# Side-chain replacements in a nanobody against a Sphingomonas protein

The target is a putative nucleic-acid-binding protein from Sphingomonas.

Target sequence, which may be one domain of the protein: MRSVDTNVVLRLIVADDKAQVREVQTLLQNEVLHVSLTVLIEVEWVLRSAYGWRRERTAEVLTVLTDLDGLDVEEAAMVRWAAGRLAEGADFADMIHLVAARHMSGFVTFDRSLARGAGEDAPLPVETLGVS

Starting nanobody, numbered sequentially rather than by an antibody scheme: QVQLQESGGGLVQAGGSLRLSCAASGSVSRFVTWTWYRQAPGKQREWVATMSVVGIPYYASSVEGRFTLSRDNAKNTVYLQMNSLKPEDTAVYYCNLLQGSDDYWGQGTQVTVSS

Predicted starting complex, target first:
């Protein structure tokens, strides 16, 4: 099973280069492709910053990626959770940081908005520093 | 092998609407890209709209806001809803399915918009 970069994933979403789309589709016909958490962070950022996508549309597509049989998305269930938080206003990269650390005893931050974005179903305890 | 069947073309007055369908049969992959092209007599074939693997539609600037591309995966079918039609939309519309390295084409369906 091979892992793919951000541009390979983008060809499944944004069909703006027919030759590259054809190559990615050919890979999927012959093998399952791994998608890492860090690639998903970059995918969200590119869709938002380069393509002007709204968070709801981006969250929907990130969820669709976790359900494609040809993709083995790292921590797919927790990525779906993170996509749900994105749709509700959270920063996607912050949620993926929690997913990546989910087996640790806690997550420490100075950012109150990170803890608020994670909500009650956060994958691990979140402590916000600097509160009196 | 994949076969495409286009339908829904016809004659319509300017300002009217038509809905084109393209149904795929045979060994259709889950990982396909659908594209509509059109070709007026004496002109080069023009890209109209594309549906990405994950179901996101994209449109040529000449049709954006007037045409809507949708997909029914259970039927292996895409639809092109064409609203506010203009005489310059008159063309043969072709459906293309990209499946890996293979391109499949329909026979085309004629759309004629009278003034």
């Amino acid at each position: 099973m091979r892992s793919v970069d951000t541009n390979v994933v983008l060809r499944l979403i944004v069909a703006d280069d027919k030759a590259q789309v054809r190559e990615v589709q050919t890979l999927l016909q012959n093998e399952v492709l791994h998608v890492s958490l860090t690639v998903l962070i970059e995918v969200e950022w590119v869709l938002r910053s380069a393509y002007g996508w709204r968070r709801e549309r981006t969250a929907e597509v990130l969820t669709v990626l976790t359900d494609l049989d040809g993709l083995d998305v790292e921590e797919a269930a927790m990525v779906r959770w993170a996509a749900g938080r994105l749709a509700e206003g959270a920063d996607f990269a912050d949620m993926i940081h929690l997913v990546a650390a989910r087996h640790m005893s806690g997550f420490v931050t100075f950012d109150r908005s990170l803890a608020r974005g994670a909500g009650e179903d956060a994958p691990l305890p979140v402590e916000t520093l600097g509160v009196s | 092998q994949v076969q495409l069947q286009e339908s829904g073309g016809g004659l319509v007055q300017a300002g009217g609407s038509l809905r084109l369908s393209c149904a795929a049969s045979g060994s259709v992959s889950r990982f396909v890209t659908w594209t509509w092209y059109r070709q007026a007599p004496g002109k080069q074939r023009e890209w109209v709209a594309t549906m990405s693997v994950v179901g996101i539609p994209y449109y040529a600037s000449s049709v954006e806001g007037r045409f809507t591309l949708s997909r029914d995966n259970a039927k292996n079918t895409v639809y092109l809803q064409m609203n506010s039609l203009k005489p310059e939309d008159t063309a043969v519309y072709y459906c293309n399915l990209l499946q890996g390295s293979d391109d499949y084409w329909g026979q085309g369906t004629q759309v004629t918009v009278s003034s």

All structures and outcomes here are computed predictions, with no affinity measurements behind them.

Mutant 1. S52F replaces a CDR2 serine that rests against the target's Ile13 and hydrogen-bonds to its backbone. Predicted affinity falls sharply relative to the starting nanobody, which remains the template for further changes. The mutant has no reliable modelled binding position. A serine this close to the target's main chain probably leaves too little room for a phenyl ring.

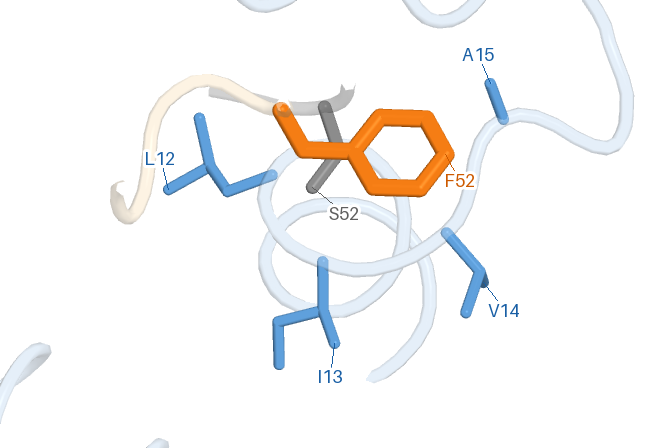
S52F beside target residues Leu12, Ile13, Val14 and Ala15, with the old side chain in gray, the new one in orange and the target's residues in blue. The close-ups each come from a single predicted structure, whose polar contacts are dashed; the text goes by what most predictions agree on, which may be fewer bonds.

Mutant 2. S52R exchanges the same serine, with its hydrogen bond to the target's Ile13, for a long, positively charged residue. The mutant underperforms the template by a wide margin in silico, and no trustworthy complex emerges. Arginine and phenylalanine have very different chemistry but are both large, which points to size as the shared problem.

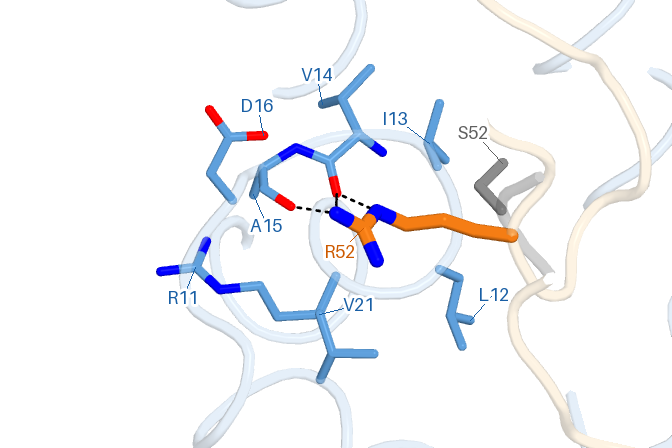
S52R with the target's loop region from Arg11 to Asp16, along with Val21.

Mutant 3. F31W enlarges a CDR1 ring that lies against the target's Leu28, Leu68 and Gly70. Predicted affinity falls, and the phenylalanine stays. Tryptophan keeps Leu28 and Gly70 but loses Leu68, while the backbones of nanobody residues 31 and 100 gain hydrogen bonds to the target's Gln25 and Arg22, respectively. The broader ring may fit less well between the two leucines, at a cost the added bonds do not repay.

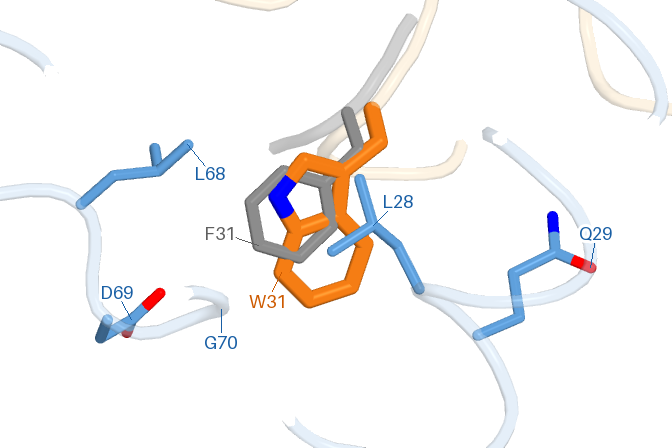
F31W among target residues Leu28, Gln29, Leu68, Asp69 and Gly70.

Mutant 4. L98P alters a CDR3 leucine that leans on the target's Lys18 and Arg22 and bonds through its backbone to Gln25. Predicted affinity is essentially unchanged, so the template keeps leucine. Proline preserves both packing contacts but lacks a backbone NH, and the hydrogen bond disappears. The nanobody's Phe31 gains a backbone bond to Gln25 and a contact with the target's Asp69, while its Val53 leaves Gln25. These gains and losses may roughly cancel.

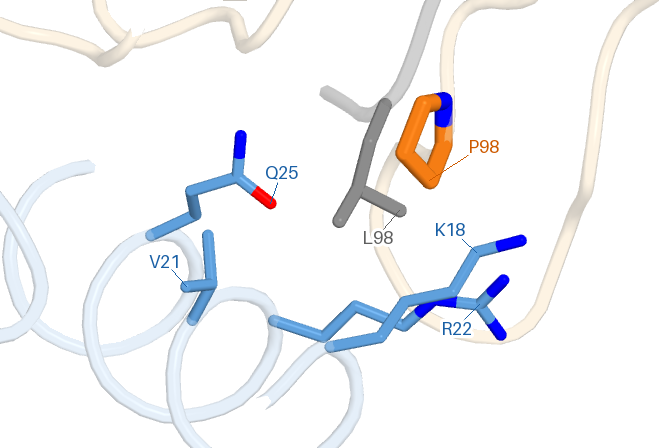
L98P next to the target's Lys18, Val21, Arg22 and Gln25.

Mutant 5. V54Y changes a CDR2 valine that nestles against the target's Leu12, Ile13 and Val64 and forms a main-chain hydrogen bond with Leu12. In silico, the mutant severely underperforms and is set aside. It cannot be placed on the target with confidence. The backbone bond likely holds this position close to the hydrophobic surface, leaving little space for a tyrosine ring.

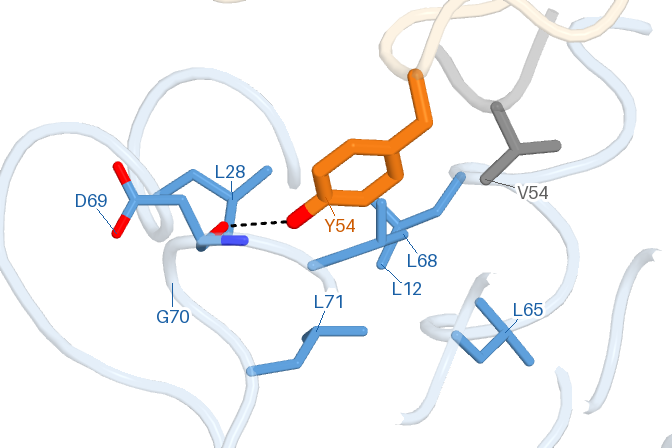
V54Y with target residues Leu12, Leu28, Leu65, Leu68 and Leu71.

Mutant 6. T33R replaces a CDR1 threonine that hydrogen-bonds to the target's Gln25 through both side chain and backbone. A steep fall in predicted affinity follows, with no dependable model of the complex, and threonine is retained. Arginine probably cannot reproduce the short reach of the hydroxyl, and it may also bring positive charge too near the target's Lys18.

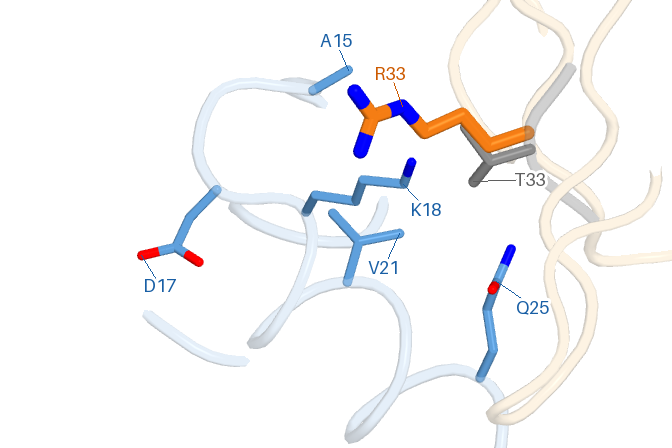
T33R near the target's Ala15, Asp17, Lys18, Val21 and Gln25.

Mutant 7. G100L adds a side chain to a CDR3 glycine that only grazes the target's Arg22, Gln25, Thr26 and Gln29. This mutant underperforms in silico and is not kept. Leucine reaches Gln29, and the nanobody's Ser29 gains a hydrogen bond to that same residue, but the main-chain bond from nanobody Val53 to target Leu12 is lost. Glycine may permit a loop shape that leucine disfavors, shifting how the whole nanobody sits.

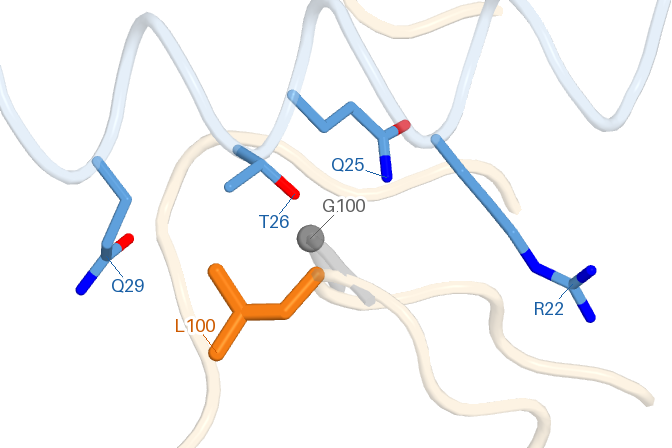
G100L facing target residues Arg22, Gln25, Thr26 and Gln29.

Mutant 8. V54W puts tryptophan in place of the valine that contacts the target's Leu12, Ile13 and Val64. Predicted affinity falls far below that of the template, which stays as it is. As with tyrosine, no convincing binding arrangement appears. A hydrophobic site does not necessarily welcome a larger hydrophobic group, and this one seems too tight for an aromatic ring.

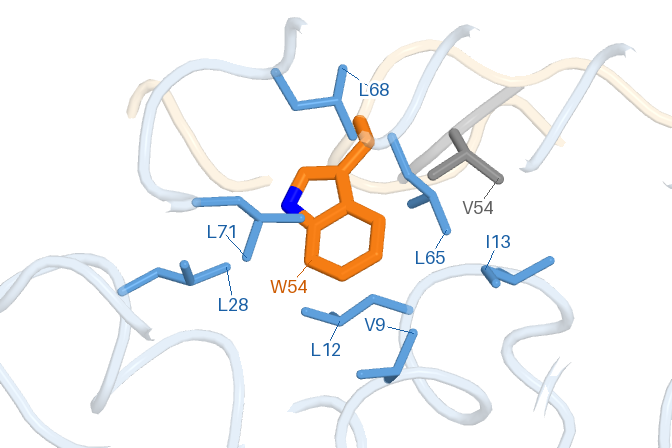
V54W among the target's Val9, Leu12, Ile13, Leu28, Leu65, Leu68 and Leu71.

Mutant 9. R30K swaps one positive residue for another in CDR1, where the arginine forms a salt bridge with the target's Asp69. Predicted affinity rises, and this mutant becomes the template. Lysine keeps the salt bridge and also packs against Asp69. Next door, the nanobody's Phe31 gains a contact with Asp69 and a backbone hydrogen bond to the target's Gln25. The smaller charged tip may let the loop settle closer while preserving the ion pair.

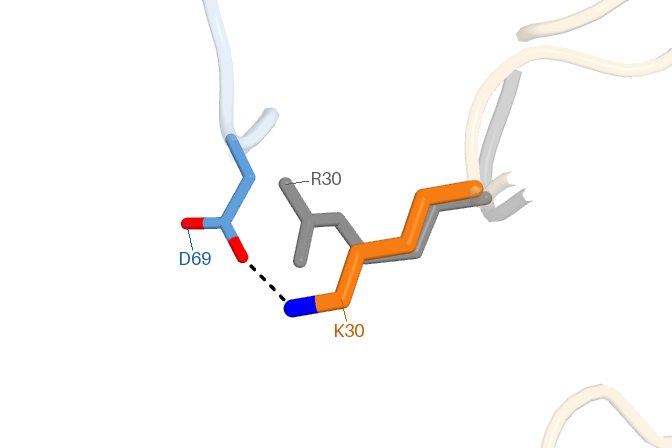
R30K opposite the target's Asp69.

Mutant 10. S52I replaces the serine that, in the R30K template, touches the target's Ile13 and hydrogen-bonds to the backbones of Leu12 and Ile13. The mutant underperforms in silico, so serine stays. Isoleucine packs along the target from Leu12 to Ala15, and CDR1 adds contacts with the target's Gln25 and Gln29. However, the serine's bonds vanish, as do backbone bonds from nanobody Val53 to target Leu12 and nanobody Gly100 to target Gln25. The extra bulk probably pushes CDR2 out of alignment.

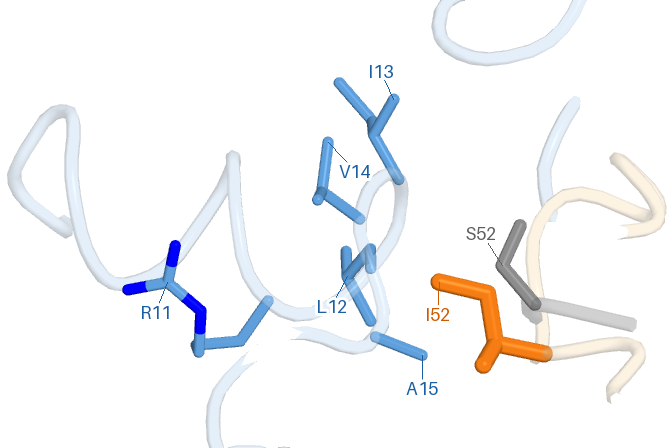
S52I alongside target residues Arg11, Leu12, Ile13, Val14 and Ala15.

Mutant 11. V54I adds a single carbon to the valine lying on the target's Leu12, Ile13 and Val64. Predicted affinity falls steeply, and the replacement is dropped. Isoleucine keeps the backbone bond and the contacts with Leu12 and Ile13, but trades Val64 for the target's Val61. The nanobody's Phe31 loses its hold on the target's Gln25 and Gly70. A tight fit may transmit small changes to CDR1, though these contacts do not fully explain so large a loss.

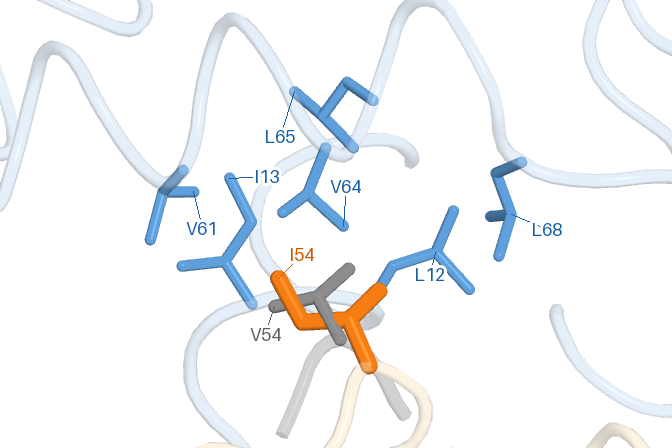
V54I with the target's Leu12, Ile13, Val61, Val64, Leu65 and Leu68.

Mutant 12. V54W is now made in the R30K template, where the valine still contacts the target's Leu12, Ile13 and Val64. Once again the mutant underperforms badly in silico, yields no credible complex and is discarded. The change in CDR1 apparently does nothing to relieve the likely crowding around CDR2.

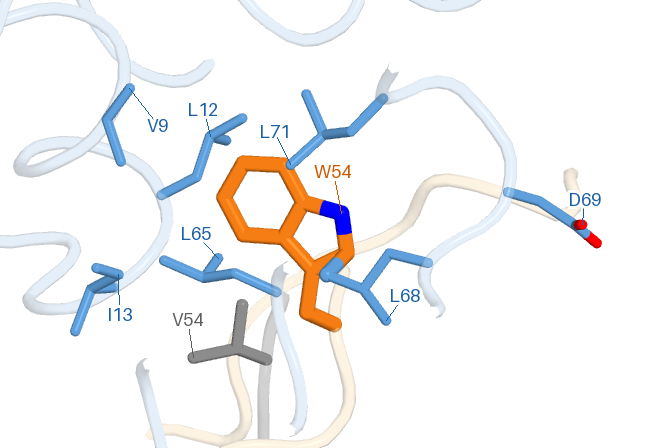
V54W surrounded by target residues Val9, Leu12, Ile13, Leu65, Leu68, Asp69 and Leu71.

Mutant 13. G100L also returns in the R30K template, where the glycine's backbone hydrogen-bonds to the target's Gln25. This time the fall in predicted affinity is large, and glycine remains. Leucine touches the target's Gln29, but the bond to Gln25 is gone. The nanobody's Pro57 gains a backbone bond to target Arg57, while its Phe31 loses target Gly70. The replacement may cost more here because the glycine has a hydrogen bond to give up.

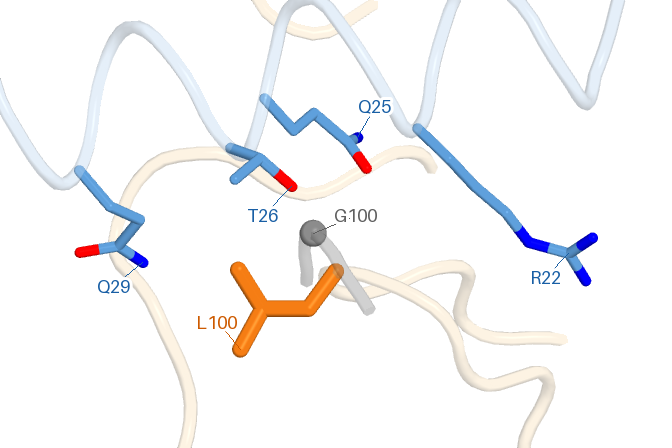
G100L beside the target's Arg22, Gln25, Thr26 and Gln29.

Mutant 14. V54L substitutes a longer, differently branched side chain for the valine packed against the target's Leu12, Ile13 and Val64. Predicted affinity falls, leaving the template unchanged. Leucine keeps its backbone bond, but its side chain leaves Leu12 and Ile13 to lie on the target's Val64, Leu65 and Leu68. Backbone bonds from nanobody Val53 to target Leu12 and nanobody Phe31 to target Gln25 are lost. Every larger residue tried here does worse in silico, suggesting that valine already fills the space.

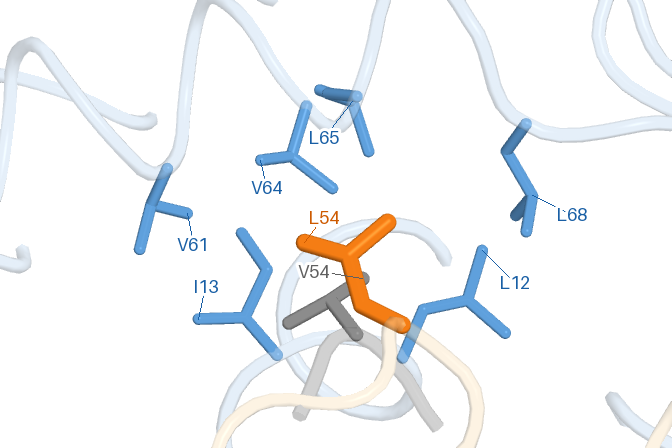
V54L among target residues Leu12, Ile13, Val61, Val64, Leu65 and Leu68.

Mutant 15. S101Y replaces a CDR3 serine whose contact in the template is a backbone hydrogen bond to the target's Arg22. The mutant outperforms in silico and becomes the template, now R30K+S101Y. Tyrosine both packs against and hydrogen-bonds to the target's Glu23, with no other contacts changing elsewhere. There seems to be room here for a long side chain, which can reach a helix residue that serine does not engage.

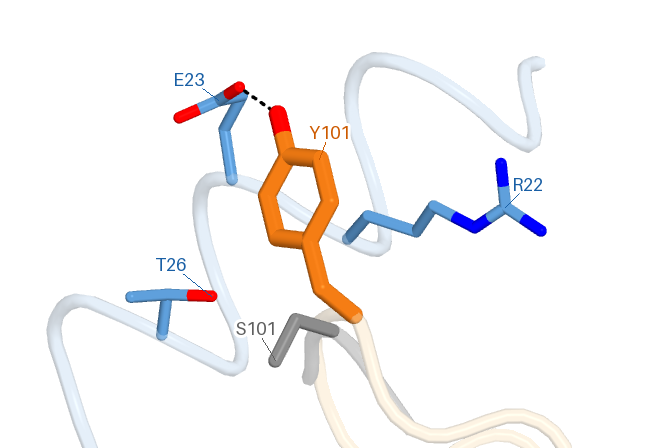
S101Y next to the target's Arg22, Glu23 and Thr26.

Mutant 16. S52A removes the hydroxyl from the serine that touches the target's Ile13 and bonds to the backbones of Leu12 and Ile13. Predicted affinity rises, and the template becomes R30K+S52A+S101Y. Alanine keeps only the packing on Ile13. The nanobody's Ser29 and Phe31 gain contacts with target Gln29, and its Thr33 gains a backbone bond to target Gln25, while Ile56, Tyr58 and Gly100 of the nanobody each lose a contact. Since all three larger replacements underperform in silico, small size probably matters more here than hydrogen bonding.

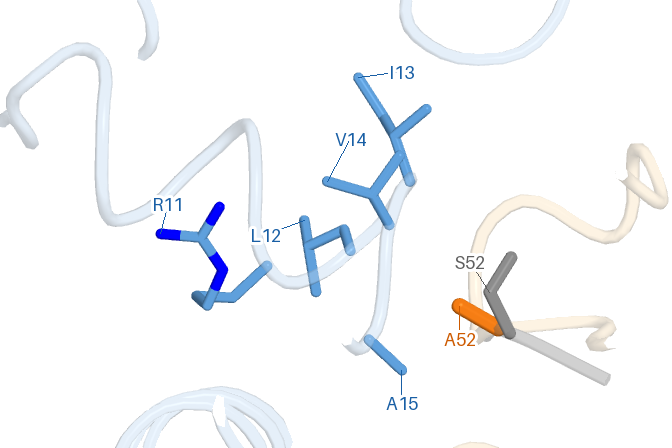
S52A against target residues Arg11, Leu12, Ile13, Val14 and Ala15.

Mutant 17. Q99D places a negative charge in CDR3, at a glutamine that only brushes the target's Gln25. Predicted affinity holds about level, and the replacement is not carried forward. Aspartate hydrogen-bonds to the target's Gln29, and the nanobody's Tyr101 gains a contact with target Thr26. The new bond may do little more than replace one that these polar groups would otherwise make with water.

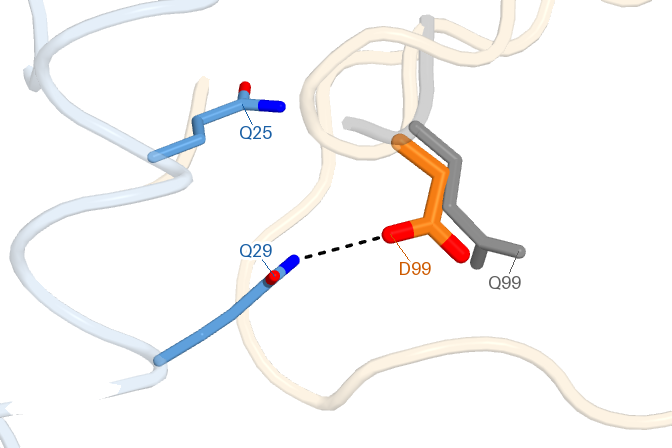
Q99D near the target's Gln25 and Gln29.

The best design overall is R30K+S52A+S101Y, which far outperforms the starting nanobody in silico and has a confidently modelled interface.

Its sequence is: QVQLQESGGGLVQAGGSLRLSCAASGSVSKFVTWTWYRQAPGKQREWVATMAVVGIPYYASSVEGRFTLSRDNAKNTVYLQMNSLKPEDTAVYYCNLLQGYDDYWGQGTQVTVSS

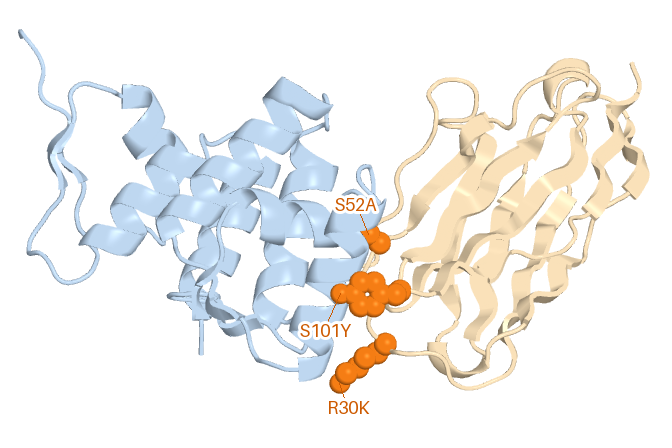
The whole final complex, with the target in pale blue, the nanobody in pale orange and the side chains that differ from the start as orange spheres.

The predictions favor a compact CDR2 against the target's Leu12 and Ile13. Nanobody Val53 and Val54 both make main-chain bonds to Leu12, while nanobody Ile56 and Tyr58 extend the packing to the target's Val61 and Val14. Position 52 does best with alanine and position 54 with valine. Larger residues at either are best avoided, even hydrophobic ones.

In CDR1, the predictions favor lysine at 30 to pair with the target's Asp69, phenylalanine over tryptophan at 31 against target Leu28, and threonine over arginine at 33 to bond with target Gln25.

In CDR3, they favor glycine over leucine at 100 and tyrosine at 101 to reach the target's Glu23, while the replacements tried at 98 and 99 make little difference. The nanobody's Asp103 and framework Glu64, neither of them varied, supply negative charges opposite the target's Lys18 and Arg22, and Arg57, respectively. Overall, the modelled interface rewards small side chains where the backbones meet, and the only added bulk it favors is the tyrosine reaching Glu23.